A walk through the mutations of a minibinder against an ArnR1-like winged helix protein

A phenylalanine on a loop of the target offered its ring to the binder at one side of a hydrophobic site, otherwise built mostly from helices. The target was an ArnR1-like winged helix-turn-helix domain-containing protein from Sulfurihydrogenibium sp. All structures and binding outcomes here were predictions, with no laboratory measurements behind them.

The target sequence, possibly one domain of the protein: MKSNIQVEAVKSKVLRGMILDYLYFISPKAVNENIIIKLFIGFYKQEEIIRALFYLADKGYIRVIHDKPKFEYQITAKGIDLLFGDIEDKGVFTERLLYGKH

The starting binder, 92 residues long: MSEEEKEQERAAEATQYAFKVVVEVMDELLASPEPATEKTYRKFKRKIKRKARKVAKEKGFSDSYGKIGLEFALRVARPLFAFVKFIKEEEQ

Structure prediction before any mutation:
């Protein structure tokens, strides 16, 4: 039986990658926090989604825009490099990381 | 609200419903005895595509917004299948 910590870690890595995929999909536009929350709520708790956003921002894969009533998020060039496999980060599950870059 | 903001929200809504489909199909796969193989992954994607298209029609999304949702659903299919593989492999 898998430990709760192991399951949560893998589930979090998946969320981080899916958030990046979404922000790349809409790039160069930023999107407010509420839209990202609504996208993943149910399978993930709101707190988990917000924590994943701060994780990605801390790593420099997304930027946070603070000049509006709600936080907005935008993928960075470094985040795009991660999605394309030019950077590897085992803390973020992307299609290219999981199945090799080529 | 600007036209760009309205379009972003409509695209996000279509994406939200498509993601719910991926999770639903993932839950069905987790409940089944099928192993997480490449054959199972191809079935997983086929089912997502079929159900996502059905949901887009039921919700009345335009073809363009339905395609946007489907494209996102298929992009996240691989990471979510990796989660399935993780769960099933440690049960062997």
């Amino acid at each position: 039986m898998k430990s709760n910590i192991q399951v949560e870690a893998v589930k979090s890595k998946v969320l981080r990658g899916m958030i990046l995929d979404y922000l790349y999909f809409i790039s160069p536009k930023a999107v407010n926090e509420n839209i990202i929350i609504k996208l993943f709520i149910g399978f993930y708790k709101q707190e988990e989604i917000i924590r994943a956003l701060f994780y990605l921002a801390d790593k420099g894969y997304i930027r946070v825009i603070h000049d509006k009533p709600k936080f907005e998020y935008q993928i960075t060039a470094k985040g795009i490099d991660l999605l394309f496999g030019d950077i590897e980060d085992k803390g973020v599950f992307t299609e290219r990381l999981l199945y090799g870059k080529h | 609200m600007s036209e760009e903001e309205k379009e972003q929200e409509r695209a996000a809504e279509a994406t939200q419903y498509a993601f719910k489909v991926v999770v639903e199909v993932m839950d069905e796969l987790l409940a089944s005895p099928e192993p997480a193989t490449e054959k199972t992954y191809r079935k997983f994607k086929r089912k997502i595509k079929r159900k996502a298209r059905k949901v887009a029609k039921e919700k009345g999304f335009s073809d363009s917004y339905g395609k946007i949702g489907l494209e996102f659903a298929l992009r996240v299919a691989r990471p979510l299948f990796a989660f399935v593989k993780f769960i099933k492999e440690e049960e062997q």

That loop residue, the target's Phe43, met Phe19, Val23 and Met26 from the binder's first helix. The binder's third helix set Phe72 against the target's Tyr22, Leu39 and Phe40, and brought Phe83 and Phe86 to the target's Val7 and Val10. Each mutant of the binder was made from the running best, initially this design, and compared with it.

The first mutant had leucine in place of Phe19 and glycine in place of Pro79, and ranked far lower. Phe19 had spanned the target's Met18, Leu39, Phe40 and Phe43, whereas leucine reached only Leu39 and Phe43. The binder's Met26 and Phe72 also lost contacts. The smaller side chain probably underfilled this patch, although glycine could also have loosened the third helix.

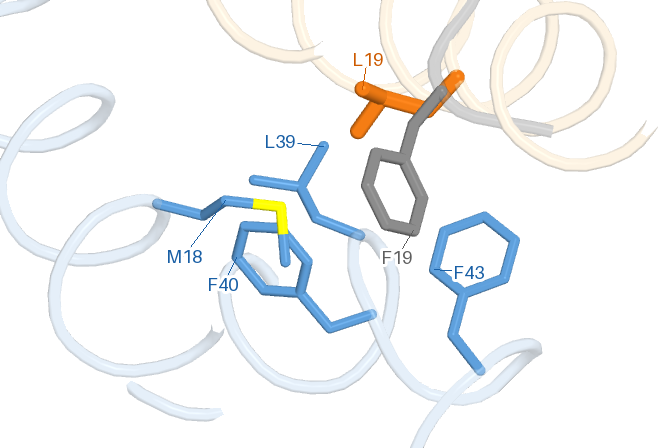
Leucine in place of Phe19, with the old side chain gray, the new one orange, and target residues Met18, Leu39, Phe40 and Phe43 blue. Only one of the repeated predictions is pictured each time, with dashes for its possible hydrogen bonds; only those that persist from model to model count as bonds in the text.

With arginine in place of Glu38 and isoleucine in place of Val76, predicted binding was reduced. Isoleucine lay against the target's Met18 as valine had, while position 38, on the second helix, gave up a faint touch on the target's Tyr99. Farther away, the binder's Phe86 lost its backbone hydrogen bond to the target's Lys2. The contacts offered no clear cause.

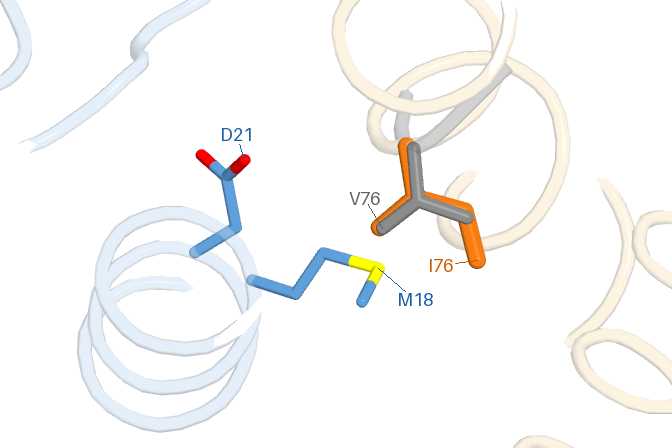
Isoleucine in place of Val76, beside the target's Met18 and Asp21.

A mutant with tyrosine in place of Phe72 and leucine in place of Phe86 came out far behind in the prediction. Tyrosine hydrogen-bonded to the backbone of the target's Met18 and met Asp21 and Phe25, but left Phe40. Accommodating the hydroxyl may have drawn the ring out of its hydrophobic seat. Leucine, however, kept only the target's Val10, so either mutation could have contributed.

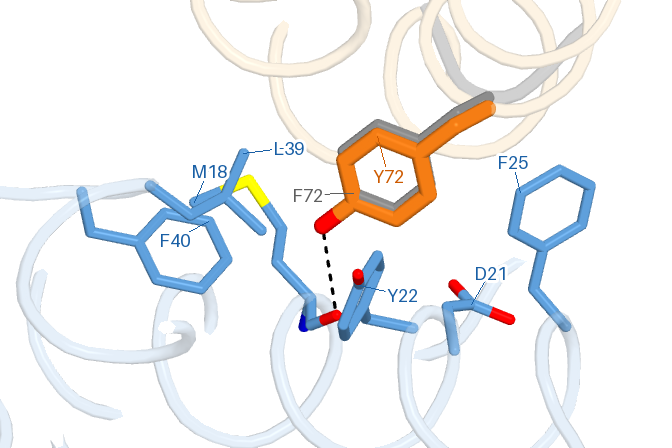
Tyrosine in place of Phe72, among the target's Met18, Asp21, Tyr22, Phe25, Leu39 and Phe40.

Glutamine in place of Glu71, together with leucine in place of Phe72, greatly reduced predicted binding. Glutamine let go of the target's Phe25. Leucine touched the target's Tyr22 and Phe25 but no longer Leu39 or Phe40, suggesting that hydrophobic character was insufficient without the ring's size and shape.

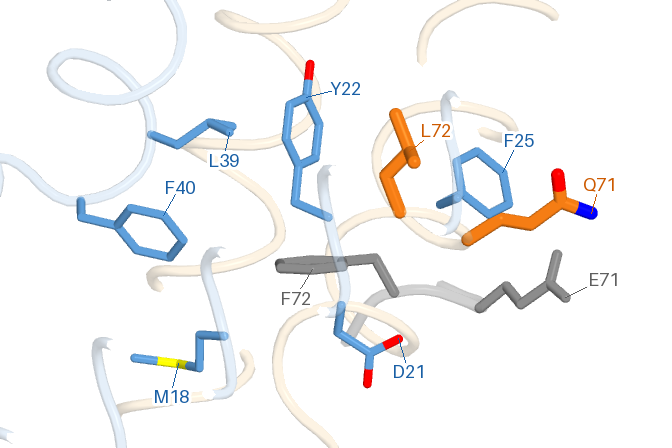
Leucine in place of Phe72 and glutamine in place of Glu71, near the target's Tyr22, Phe25, Leu39 and Phe40.

Next came lysine in place of Ala12 and aspartate in place of Phe72, which ranked far lower. The binder could not be placed reliably, leaving its new contacts unknown. Ala12 had only grazed the target's Tyr22 and Ile35, but Phe72 had sat among hydrophobic side chains, where stripping water from a charged aspartate would probably be costly.

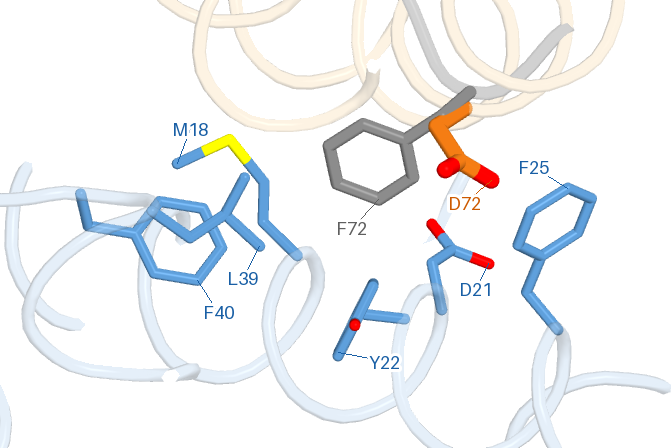
Aspartate in place of Phe72, laid onto the earlier design's pose, with the target's Tyr22, Leu39 and Phe40.

Predicted binding was sharply reduced with methionine in place of Phe72 and lysine in place of Phe83. Again the modelled arrangement was uncertain. The mutant gave up both the ring against the target's Tyr22, Leu39 and Phe40 and the ring against its Val7, Val10 and Lys11. Flexible replacements, one of them charged, may have fitted these surfaces poorly.

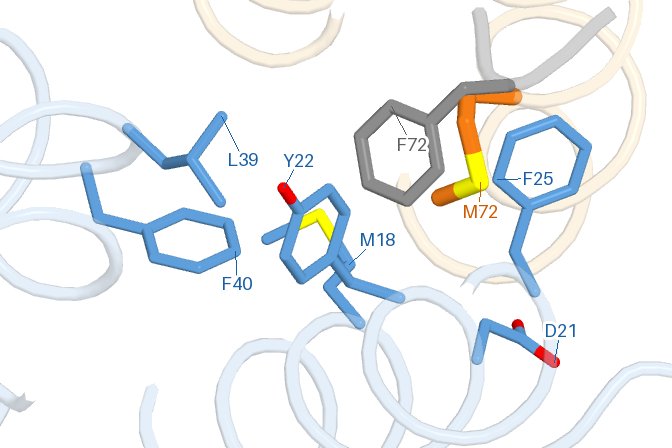
Methionine in place of Phe72, shown with the target's Tyr22, Leu39 and Phe40.

The mutant carrying valine in place of Phe81 and glutamate in place of Phe83 ranked much lower. No trustworthy complex emerged. Phe81 had merely brushed the target's Tyr99, though it might have supported the binder's own fold. Glutamate could in principle pair with the target's Lys11, but its charge probably suited the neighbouring valines badly.

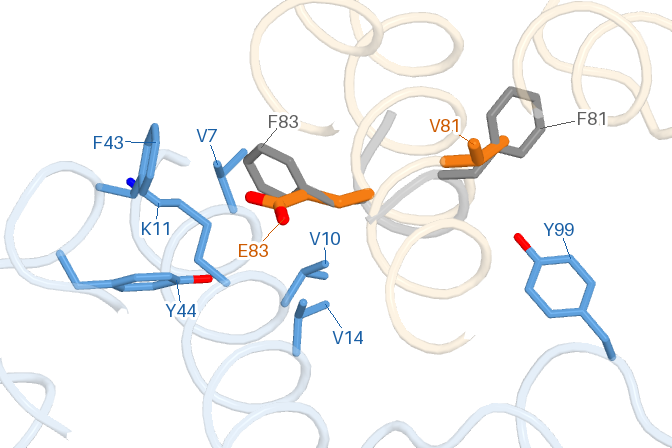
Glutamate in place of Phe83 and valine in place of Phe81, with the target's Val7, Val10, Lys11 and Tyr99.

Arginine in place of Ala82 and lysine in place of Glu90 left predicted binding essentially unchanged. Position 82 traded the target's Leu98 for Phe93. Lysine forfeited the salt bridge to the target's Lys2 but still lay against that residue and also reached Val7. The salt bridge thus appeared dispensable, unless the new contacts offset its loss. Neither mutation was kept.

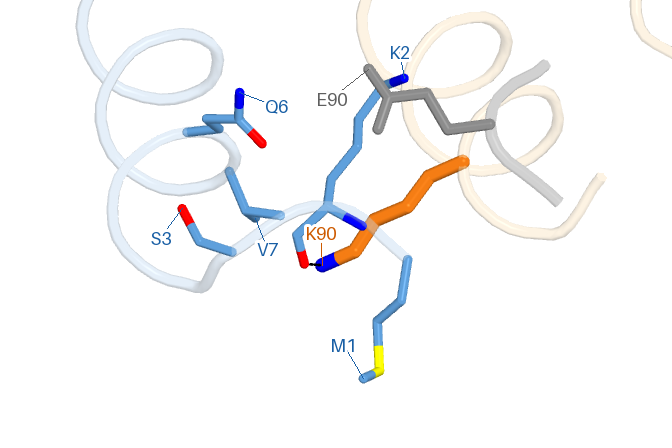
Lysine in place of Glu90, near the target's Lys2, Ser3 and Val7.

With tryptophan in place of Ile68 and methionine in place of Pro79, the design came out well behind in the prediction. Tryptophan retained the target's Phe25 and added Ile26. Methionine reached the target's Gly17, Met18 and Asp21, whereas proline had made only glancing contacts. Meanwhile, the binder's Met26 lost the target's Phe43, so the added bulk may have shifted the fit.

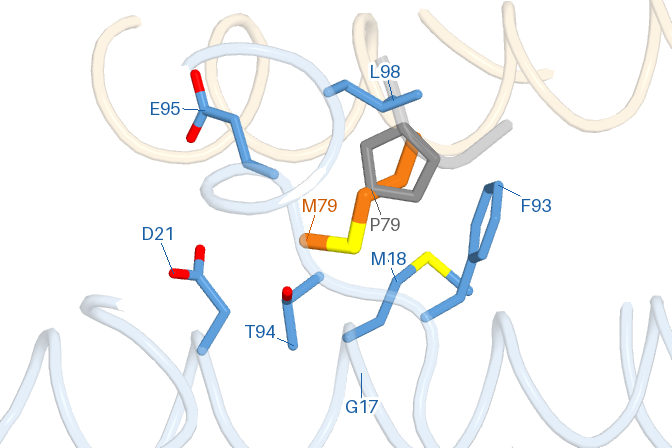
Methionine in place of Pro79, with the target's Gly17, Met18, Asp21 and Phe93.

Valine in place of both Phe86 and Glu90 ranked about level with the running best and was not retained. Val86 kept the target's Val7 and Val10 while losing Lys2 and Gln6, and Val90 touched the target's Ser3 instead of pairing with Lys2. The binder's Leu80 gained the target's Phe43. This end of the helix seemed able to manage with smaller side chains.

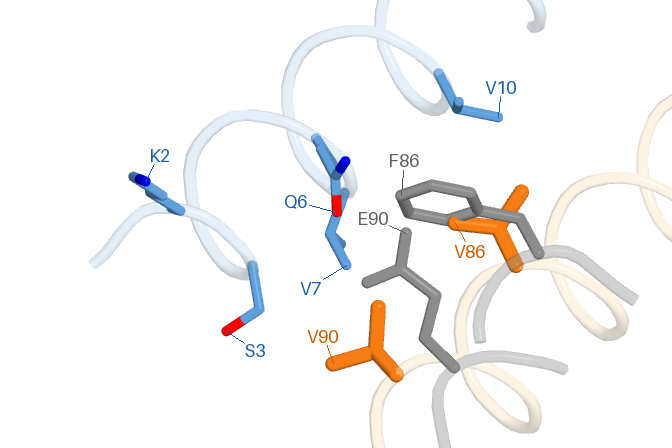
Valine in place of Phe86 and of Glu90, beside the target's Lys2, Ser3, Gln6, Val7 and Val10.

Phenylalanine in place of Leu80 and leucine in place of Phe86 strongly reduced predicted binding. Position 80 left the target's Val14 and Met18 for Phe43, which the binder's Met26 no longer touched, and the binder's Phe72 lost the target's Leu39. The new ring may have crowded its neighbours, although Leu86 also shed contacts, including the target's Val7.

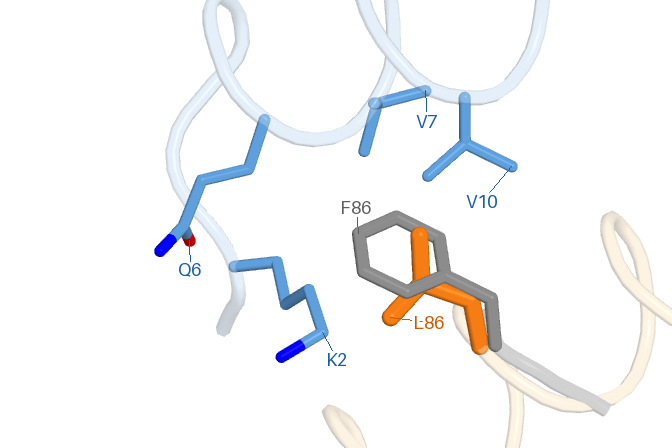
Leucine in place of Phe86, with the target's Lys2, Gln6, Val7 and Val10.

A mutant combining methionine in place of Arg78 with valine in place of Phe86 ranked far lower. Methionine stayed against the target's Glu95 but exchanged Tyr99 for Leu98, and valine held only the target's Val10. Since Val86 had been tolerated alongside Val90, losing arginine's positive charge near Glu95 was a plausible cause, though not an isolated one.

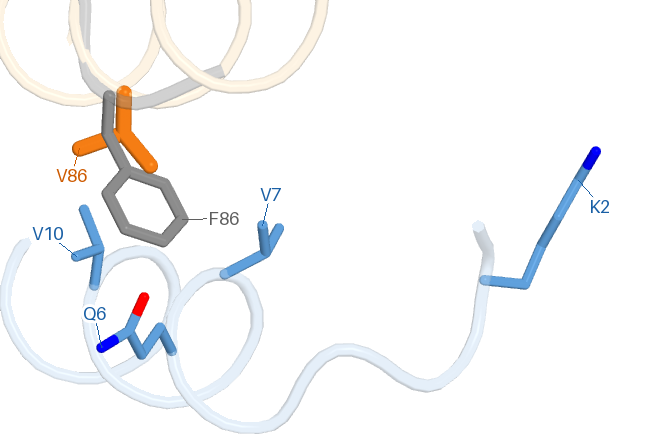
Valine in place of Phe86, near the target's Lys2, Gln6, Val7 and Val10.

Glutamate in place of Phe19, paired with glutamine in place of Leu80, came out far behind in the prediction. Glutamate kept the target's Phe43 but lost Met18, Leu39 and Phe40. Glutamine stayed on the target's Met18 and swapped Val14 for Phe43. Both brought polar groups to a greasy surface that probably offered little to replace their hydrogen bonds with water.

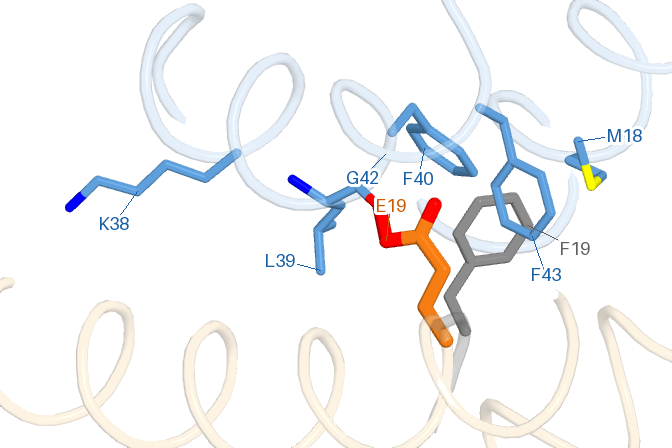
Glutamate in place of Phe19, among the target's Met18, Leu39, Phe40 and Phe43.

With arginine in place of Gln16 and leucine in place of Phe83, predicted binding was improved, and this mutant became the running best. Arginine still lay along the target's Lys38 and Leu39, though without glutamine's hydrogen bond to the Lys38 backbone. Leucine kept the target's Val10 and Lys11 and exchanged Val7 for Phe43, which the binder's Leu80 now also reached. Closer packing around that ring may have helped, but the two mutations were not tested apart.

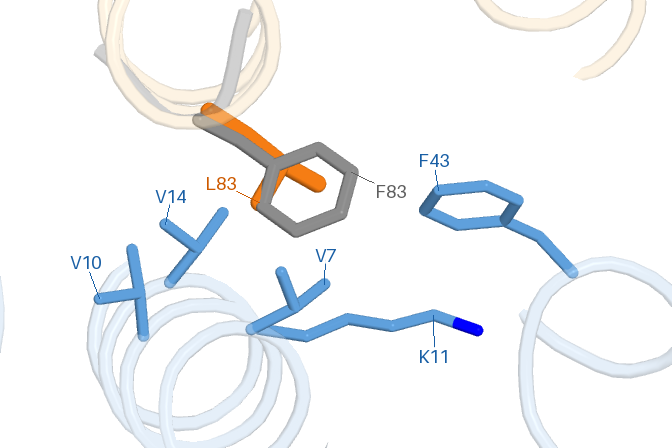
Leucine in place of Phe83, with the target's Val7, Val10, Lys11, Val14 and Phe43.

On that background, phenylalanine in place of Leu83 and alanine in place of Phe86 ranked lower. The restored ring touched the target's Val7, Lys11 and Phe43 but not Val10, so reaching Phe43 was evidently no guarantee. Alanine kept the target's Val10 and lost Gln6 and Val7, perhaps being too small to cover that surface.

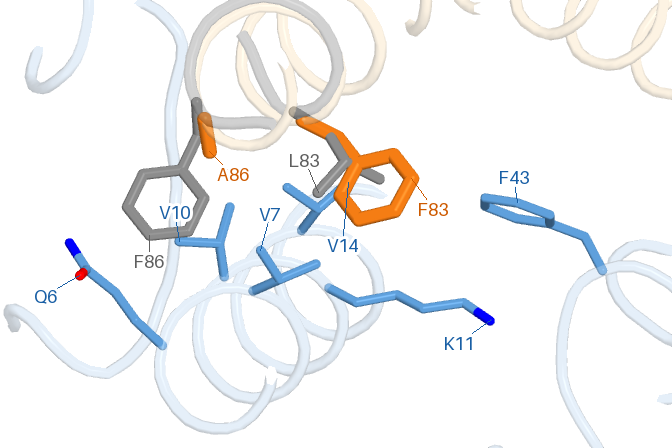
Phenylalanine in place of Leu83 and alanine in place of Phe86, near the target's Val7, Val10, Lys11 and Phe43.

Asparagine in place of both Arg78 and Leu83 greatly reduced predicted binding. Asn78 hydrogen-bonded to the target's Glu95, which arginine had only skimmed in the running best, and the binder's Arg16 traded packing for hydrogen bonds to the target's backbone. Asn83, however, lost the target's Lys11 and Phe43. The new hydrogen bonds apparently did not repay the lost packing or charge.

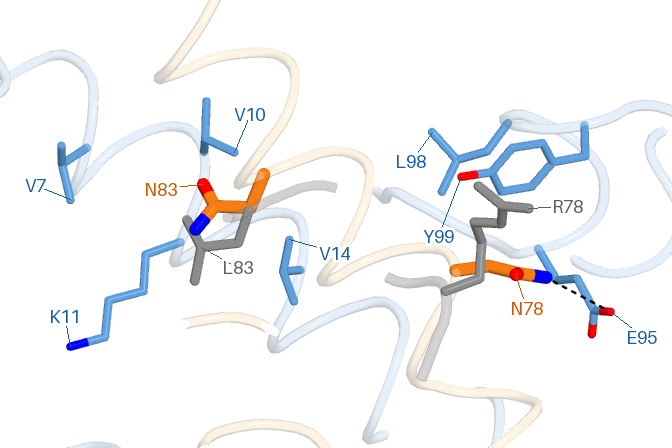
Asparagine in place of Leu83 and of Arg78, with the target's Val10, Lys11, Glu95 and Tyr99.

Predicted binding was about the same with arginine in place of Glu9 and lysine in place of Glu38, and neither was carried forward. Glu9 had only brushed the target's Ile35, and Glu38 had no lasting contact. Neither replacement engaged the target steadily, which probably explained why reversing these charges mattered little.

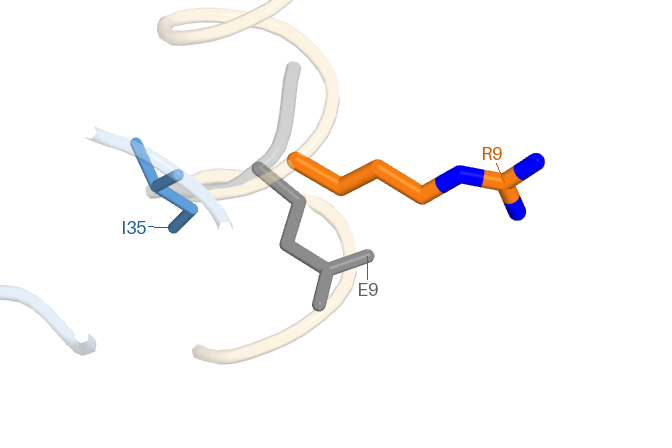
Arginine in place of Glu9, shown with the target's Ile35.

Asparagine in place of Leu74 and valine in place of Phe86 came out ahead in the prediction, giving a new running best. Position 74 had no stable contact with the target before or after. Valine kept the target's Val7 and Val10 and dropped Gln6, while the binder's Thr15 and Leu80 lost the target's Leu39 and Phe43, respectively. These contacts did not explain the gain.

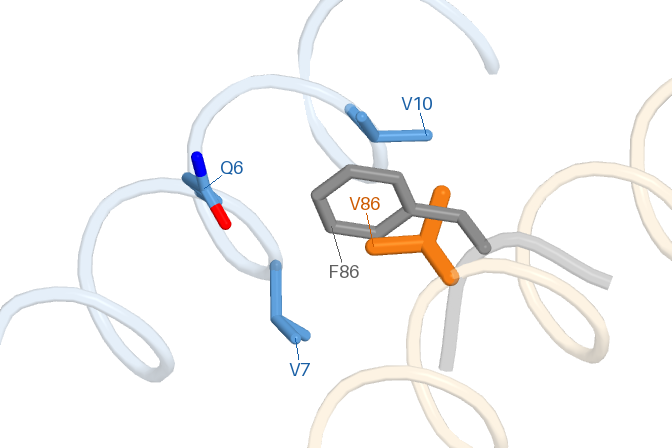
Valine in place of Phe86, beside the target's Gln6, Val7 and Val10.

That mutant was the best overall. Carrying Arg16, Asn74, Leu83 and Val86, it ranked higher than the starting design and had a confidently predicted interface.

Its sequence: MSEEEKEQERAAEATRYAFKVVVEVMDELLASPEPATEKTYRKFKRKIKRKARKVAKEKGFSDSYGKIGLEFANRVARPLFALVKVIKEEEQ

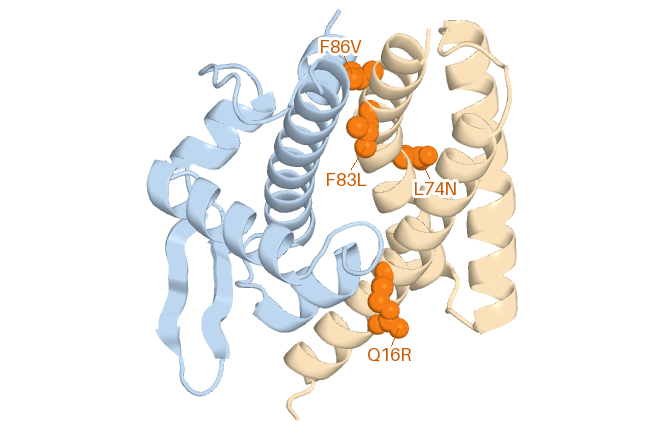
The whole final complex, with the target pale blue, the binder pale orange, and side chains that differ from the start as orange spheres.

The predictions favored a binder that covered the target's Met18, Tyr22, Leu39, Phe40 and Phe43 with closely fitted hydrophobic side chains. The binder's Phe19 and Phe72 appeared to carry this centre: every mutant replacing either ranked far lower, though each also bore a second mutation. Around them, the best design retained Val76, Pro79 and Leu80 against the target's Met18, and Val23 and Met26 against its Phe43. Medium or small hydrophobic residues served farther along the third helix, with Leu83 on the target's Lys11 and Phe43 and Val86 on its Val7 and Val10.

At the rim, the favored design used polar side chains. Its Arg16 lay along the target's Lys38 and Leu39, its Glu4 and Arg75 formed salt bridges with the target's Lys29 and Asp21, respectively, and its Arg78 seemed worth keeping. Binder positions 9 and 90 tolerated a change of charge. The predictions argued against polar or charged residues at binder positions 19, 72, 80 and 83, against smaller substitutes for the two central rings, and, more tentatively, against extra bulk at 68, 79 and 80.